Side-chain swaps in a minibinder against a RelE/ParE family toxin

The site posed a problem of mixed chemistry. Its main helix displayed aromatic and aliphatic groups among charged side chains, and an acidic stretch near the C terminus lay close by. A binder had to cover the nonpolar surface without leaving buried charges unpaired. The target was a RelE/ParE family toxin from a type II toxin-antitoxin system of an unclassified Mesorhizobium, and the starting binder was a helical protein of 76 residues.

Target sequence: MRLVWTTSAKQDLGEIVTYIWYDSPSAAKRIRERVEKTTRYLRSQPYMGRVGELPDTREAFVPPSYRIVYRISDGTVSILRVLHTSRQWPPGPDAPADESS

Starting binder: SEEELKKILEEIKKVNAELLDAFDEKDADKLQELAVKLLELSEKIPDEYVDKFDSPMMKGIKKMKKNPEKYKKFAQ

In silico complex, binder last:
């Protein structure tokens, strides 16, 4: 299948990689590689992720602590968000102004 | 002002996306340039705002504000 990254998902991943990079450049490289590996699996087996919390979304685990929120439509896997597994999703009513980032 | 703060946060989001591209391309010079830009933007965010929220972006900003010299040399 075709795979595309939304602006929000790219920003999410950038934040995660940057945050980890402050403490460990090697750990940032590893998580980036695991995300890449997971998205390659989603291209070939898009329905292997669990049904997501939002309608028409699915979620794939990225070890050890992240998940990819994605959607399948018209032969395309769209990566919507990349989130830490402990983070509330969808955001609660008290979420920060840029919680979607 | 809140409007000015919102603009700064949107710019930080753009810089983070550009950092990801530079990281993927292994462009050490661009990584250094963007890290300095991120530090400059982060210094404009009030401490009270950073402390109010618990997101990866705010945690990163908080770290940069506590030790800015570390991040000026951050090109890996």
């Amino acid at each position: 299948m075709r795979l595309v990254w939304t602006t929000s998902a790219k920003q999410d991943l950038g934040e995660i990689v940057t945050y980890i990079w402050y403490d460990s450049p090697s750990a940032a490289k590893r998580i980036r590689e695991r995300v890449e590996k997971t998205t390659r699996y989603l291209r070939s087996q898009p329905y292997m992720g669990r049904v997501g919390e939002l309608p028409d979304t699915r979620e794939a685990f990225v070890p050890p602590s992240y998940r990819i929120v994605y959607r399948i439509s018209d032969g395309t896997v769209s990566i919507l968000r990349v989130l830490h597994t402990s983070r509330q999703w969808p955001p609660g009513p008290d979420a920060p102004a840029d919680e979607s980032s | 002002s809140e409007e000015e703060l919102k603009k700064i946060l949107e710019e930080i989001k753009k810089v983070n996306a550009e950092l990801l591209d530079a990281f993927d391309e292994k462009d050490a010079d661009k990584l250094q340039e963007l890290a300095v830009k991120l530090l400059e933007l982060s210094e404009k965010i009030p401490d009270e705002y950073v402390d109010k929220f618990d997101s990866p972006m705010m945690k990163g900003i908080k770290k940069m504000k506590k030790n800015p010299e570390k991040y000026k040399k951050f090109a890996q």

All structures and binding outcomes were predictions drawn from modelled interfaces, not measurements. Each mutant was made from, and compared with, the best design so far, called the parent. Every swap was in the binder.

1. The first mutant was Phe23Ile/Gln76Lys. Phe23, in the first helix, lay against target Val17, Ala28, Lys29 and Arg32, while the terminal Gln76 had no lasting contact. The predicted effect was strongly negative. The binder could not be placed reliably. A smaller, branched side chain probably covered less of this patch than the ring had, although the swaps were not separated.

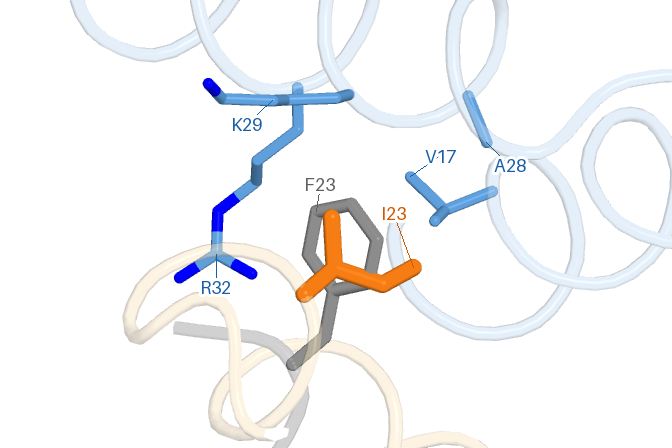
Phe23Ile beside target Val17, Ala28, Lys29 and Arg32, with the old side chain gray, the new one orange and target residues blue, as in all close-ups. Each close-up shows one of several predicted models, with close polar atoms joined by dashes; the description keeps to bonds found in a majority of the models.

2. Met57Lys replaced a fourth-helix residue that rested on target Glu15. This mutant was predicted to bind far worse, and no dependable complex emerged. Lysine might seem a natural partner for glutamate, but the position may have been too enclosed to repay the cost of stripping water from a charge.

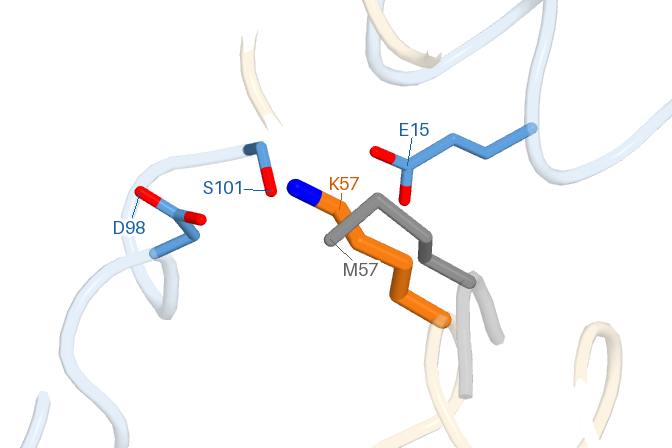
Met57Lys, laid onto the parent's pose, with target Glu15, Asp98 and Ser101.

3. Met64Tyr/Phe74Tyr altered the fourth and fifth helices. Met64 touched target Tyr22, and Phe74 touched target Trp21, Tyr22 and Pro25. The mutant came out far behind in the prediction, with its binding mode unresolved. Either new tyrosine could have crowded this aromatic cluster or buried an unpaired hydroxyl.

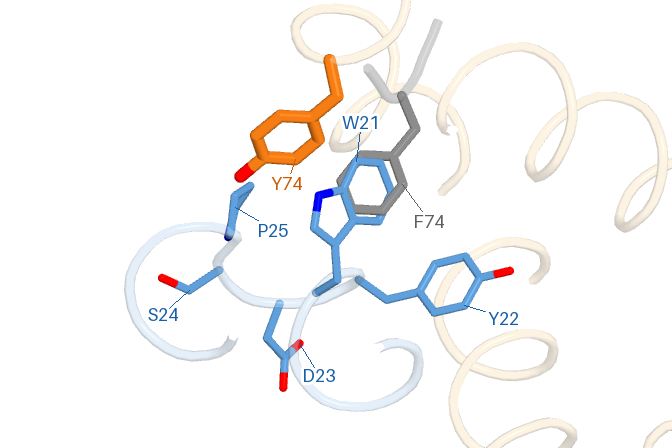
Phe74Tyr with target Trp21, Tyr22, Asp23, Ser24 and Pro25.

4. Tyr71Ile exchanged a fifth-helix ring that leaned on target Tyr22. The predicted effect was positive, and the mutant became the parent. Ile71 kept the contact. Binder Lys70 now also packed against target Tyr22, and binder Pro56 reached target Ile16, although binder Phe74 withdrew from Tyr22. The more compact side chain may have let its neighbours settle closer.

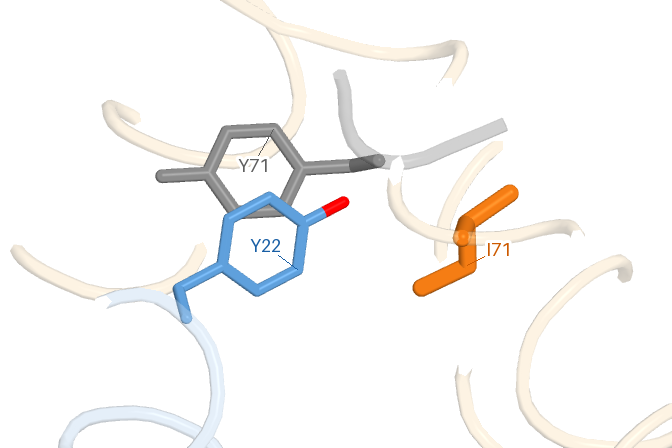
Tyr71Ile beside target Tyr22.

5. In Ala17Gly/Phe53Tyr/Pro56Val, Ala17 had only grazed target Lys10 and Gln11, the loop residue Phe53 had no persistent partner in this parent, and Pro56, in the fourth helix, met target Glu15 and Ile16. The mutant was expected to be a stronger binder, and all three swaps were carried forward. Gly17 stayed marginal, Tyr53 lay on target Pro96, and Val56 extended its packing to target Tyr19. Binder Ser55 gained a hydrogen bond to target Asp98, against which binder Met58 also packed. Valine may have filled the space better, but no swap was tested alone.

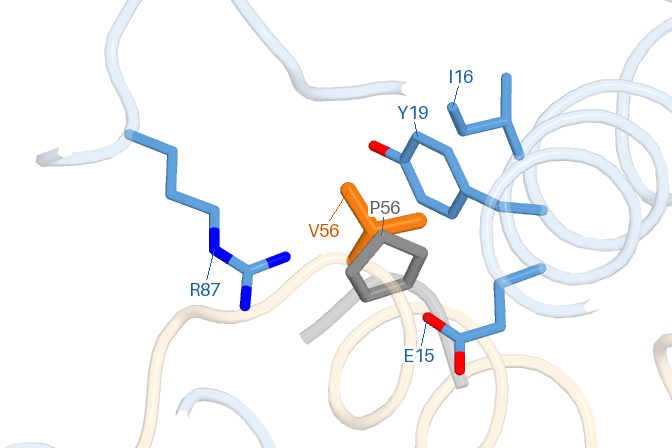
Pro56Val with target Glu15, Ile16, Tyr19 and Arg87.

6. Lys6His changed a first-helix residue with no regular target contact. Predicted binding was about the same, and the parent was retained. His6 merely brushed target Ala97, which suggested a position too peripheral to matter much.

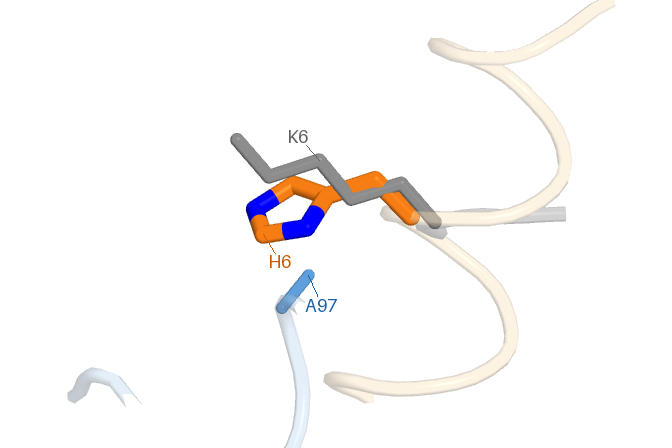
Lys6His near target Ala97.

7. Asn67Tyr/Lys70Gly/Phe74Leu changed the last loop and helix. Asn67 made a backbone hydrogen bond with target Tyr22, Lys70 lay along that residue, and Phe74 spanned target Trp21 and Tyr22. The mutant was predicted to bind much worse. Tyr67 and Gly70 scarcely reached Tyr22, and Leu74 held only Trp21. Binder Phe23 and Lys73 gained contacts with target Trp21, but these apparently could not compensate for uncovering Tyr22.

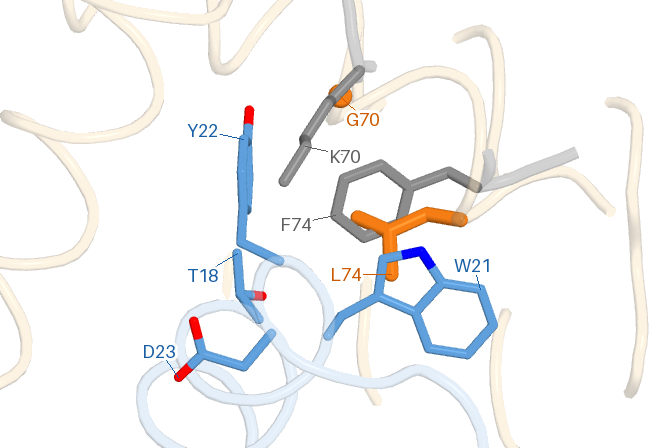
Phe74Leu and Lys70Gly with target Thr18, Trp21, Tyr22 and Asp23.

8. Lys13Leu/Met64Tyr replaced a first-helix lysine lying against target Gln11 and Asp98, and the methionine on target Tyr22. A much weaker binder was expected from the model. Tyr64 still met Tyr22, while Leu13 touched target Gln11, Gly14 and Glu15 but not Asp98. Binder Met58 also lost Asp98, and binder Asn16 lost target Gly14. Release of the acidic tail was a plausible cause, though Met64Tyr had also featured in mutant 3 and could have contributed.

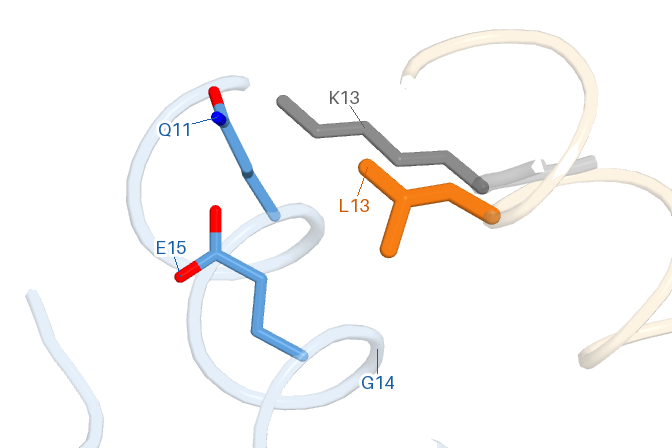
Lys13Leu, with the parent laid onto the new pose, beside target Gln11, Gly14 and Glu15.

9. The next mutant was Asp21His/Tyr49Asp/Lys59Ser. Asp21 formed a salt bridge with target Lys10, Tyr49 in the third helix skimmed target Ala97 and Asp98, and Lys59 rested on target Tyr19. The predicted effect was heavily negative, leaving no trustworthy arrangement of the chains. Removing an ion pair, adding an acid near the acidic tail and shortening the cover on Tyr19 were all possible causes.

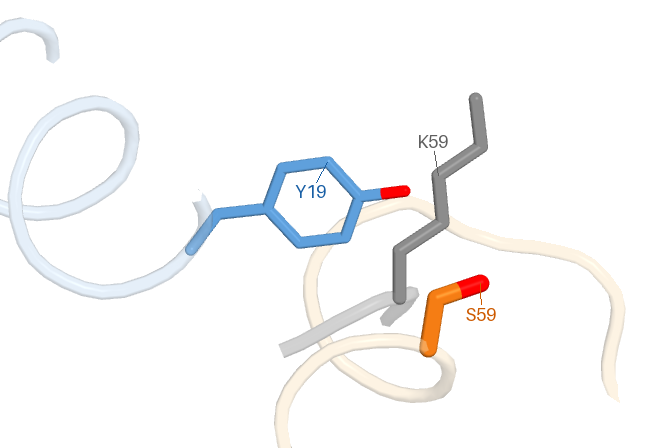
Lys59Ser beside target Tyr19.

10. Lys6His/Tyr53Phe combined a swap at the noncontacting Lys6 with reversion of Tyr53, which lay on target Pro96. The mutant came out about level in the prediction and was not adopted. Neither new residue held a stable contact, and binder Met58 left target Asp98. These contacts thus seemed dispensable, and Tyr53 was unlikely to explain the gain in mutant 5 by itself.

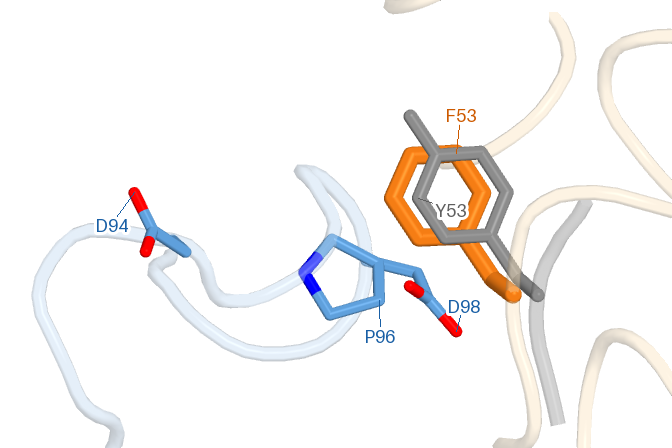
Tyr53Phe with target Asp94, Pro96 and Asp98.

11. Lys13Leu/Val56Ala altered the lysine against target Gln11 and Asp98 and the valine against target Glu15, Ile16 and Tyr19. It fell far behind in the prediction, and its placement was uncertain. Leucine at position 13 had again accompanied a large loss, but alanine could also have left a cavity where valine had been.

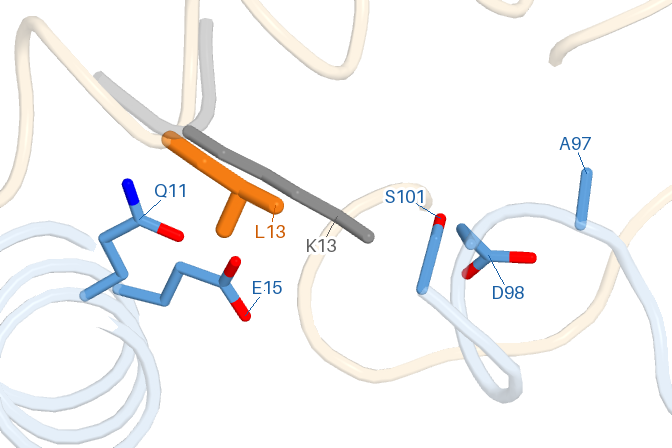
Lys13Leu, laid onto the parent's pose, with target Gln11, Glu15, Ala97, Asp98 and Ser101.

12. Asn16Gln/Leu20Glu/Phe23Met changed one face of the first helix. Asn16 packed against target Gly14 and Glu15 and hydrogen-bonded to target Thr18. Leu20 touched target Lys10 and Leu13, and Phe23 touched target Val17, Lys29 and Arg32. The mutant was predicted to bind far worse, with no credible docked structure. A carboxylate in a nonpolar contact, a longer amide and the loss of a ring could each have disturbed the fit.

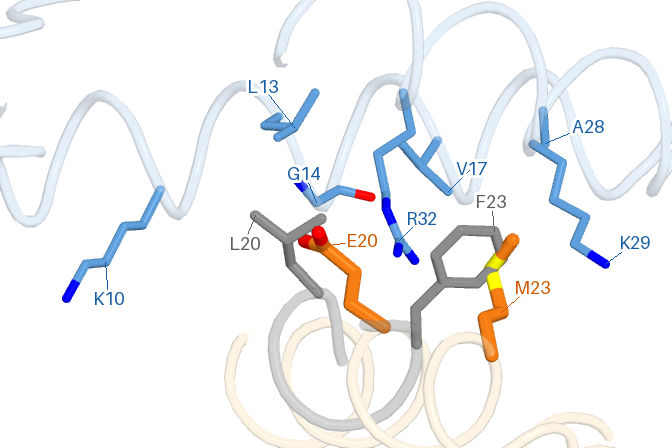
Leu20Glu and Phe23Met with target Lys10, Leu13, Gly14, Val17, Ala28, Lys29 and Arg32.

13. In Leu19Phe/Met57Leu, the first-helix Leu19 had hardly reached target Thr18, while Met57 lay against target Glu15 and Asp98. The mutant came out ahead in the prediction and became the parent. Leu57 preserved methionine's contacts, and Phe19 spread across target Val17, Thr18 and Trp21. Binder Leu20 moved from target Lys10 to Val17, and binder Phe23 added target Trp21 and Ala28. The ring probably filled an underused nonpolar space, although its share of the gain was not isolated.

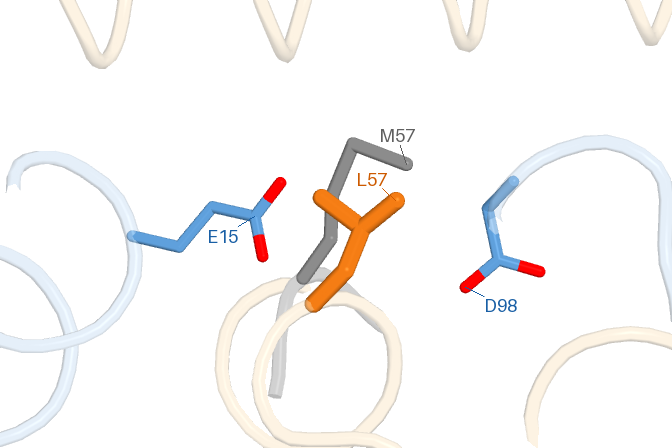
Met57Leu with target Glu15 and Asp98.

14. Leu38Lys changed a second-helix residue in faint contact with target Thr18. The predicted effect was negative. Lys38 packed against Thr18 and formed a salt bridge with target Glu15, and binder Lys70 gained another with target Asp23. However, binder Asn16 lost its hydrogen bond to Thr18, and binder Leu20 left target Val17. The new ion pairs seemed not to repay this disturbance of the central contacts.

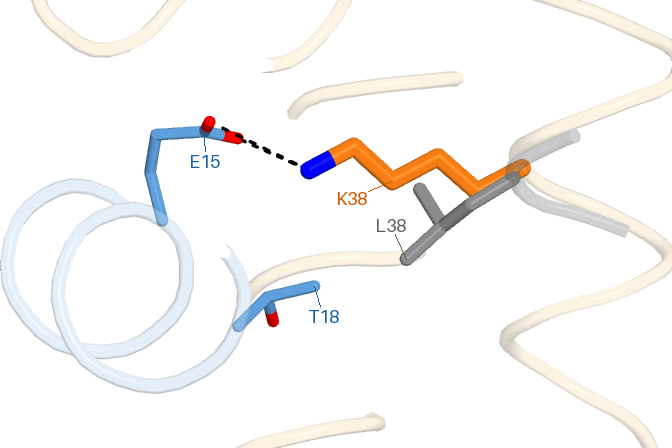
Leu38Lys with target Glu15 and Thr18.

15. Phe19Val/Lys63Glu replaced the ring on target Val17, Thr18 and Trp21, together with a fourth-helix lysine. Lys63 packed against target Tyr19 and Tyr22, made hydrogen bonds involving backbone with both, and formed a salt bridge with target Asp23. The mutant was expected to be a weaker binder. Val19 only grazed Thr18, and Glu63 kept just the packing on Tyr22. Lost nonpolar cover and repulsion from Asp23 were both reasonable explanations.

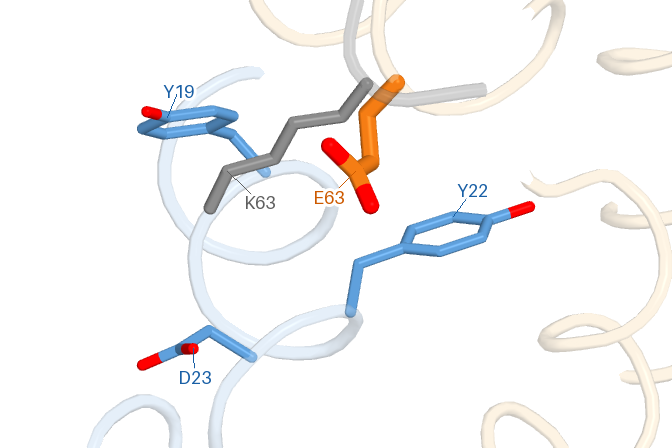
Lys63Glu with target Tyr19, Tyr22 and Asp23.

16. Leu57Tyr/Lys63Glu changed the leucine against target Glu15 and Asp98 and the lysine engaging target Tyr19, Tyr22 and Asp23. Predicted binding was far worse. Tyr57 retained only Glu15, and Glu63 only Tyr22. Binder Val56 lost target Ile16, and binder Lys59 lost target Tyr19. The bulky ring may have displaced the fourth helix, compounding the charge reversal.

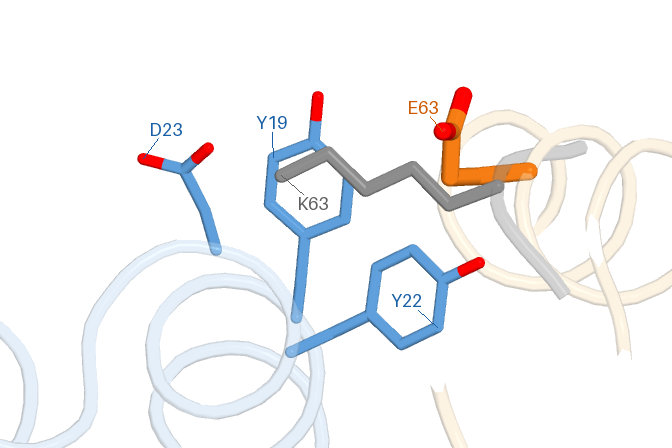
Lys63Glu in the Leu57Tyr background, with target Tyr19, Tyr22 and Asp23.

17. Lys13Ala shortened a side chain that packed against target Gln11 and hydrogen-bonded to the backbone of target Asp98. This mutant came out behind in the prediction. Ala13 still touched Gln11, but the hydrogen bond disappeared, and binder Leu20 lost target Val17. Together with the Lys13Leu mutants, this suggested that a long, basic side chain helped tether the acidic tail.

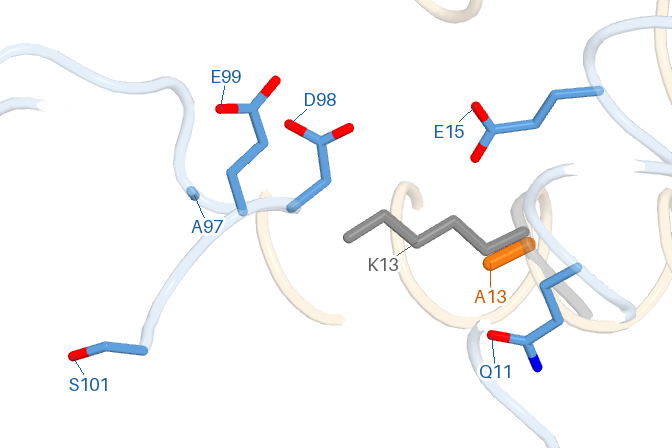
Lys13Ala with target Gln11, Glu15, Ala97, Asp98, Glu99 and Ser101.

The best design overall was mutant 13, which carried Ala17Gly/Leu19Phe/Phe53Tyr/Pro56Val/Met57Leu/Tyr71Ile. It was predicted to bind far better than the starting design, and its interface was modelled with confidence.

Final binder: SEEELKKILEEIKKVNGEFLDAFDEKDADKLQELAVKLLELSEKIPDEYVDKYDSVLMKGIKKMKKNPEKIKKFAQ

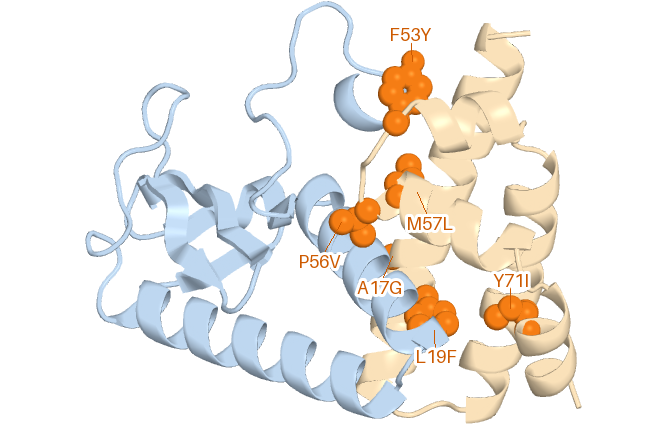
The final complex, with the target pale blue, the binder pale orange and side chains that differ from the start as orange spheres.

The predictions favored close nonpolar cover of the target's main helix. On the binder, Phe19, Leu20 and Phe23 enclosed target Val17, with the rings also reaching Trp21. Medium aliphatic side chains suited binder positions 56 and 57, beside target Glu15, and position 71, which joined Met64, Asn67 and Lys70 around target Tyr22. Binder Phe74 added further cover on target Trp21.

The favored designs also kept specific polar partners: binder Lys13 for the target Asp98 backbone, Asn16 for target Thr18, Lys63 for target Asp23, and Asp21 and Asp24 for target Lys10 and Arg32. Binder positions 6 and 53 appeared tolerant of the swaps tried.

Single swaps argued against lysine at binder positions 38 or 57, despite the nearby glutamate, and against alanine at 13. Combined swaps cautioned, less conclusively, against leucine at 13, glutamate at 20 or 63, tyrosine at 57 or 64, and replacing the phenylalanines at 19, 23 or 74. Overall, the models favored filling nonpolar gaps while preserving existing polar bonds over adding new charge pairs.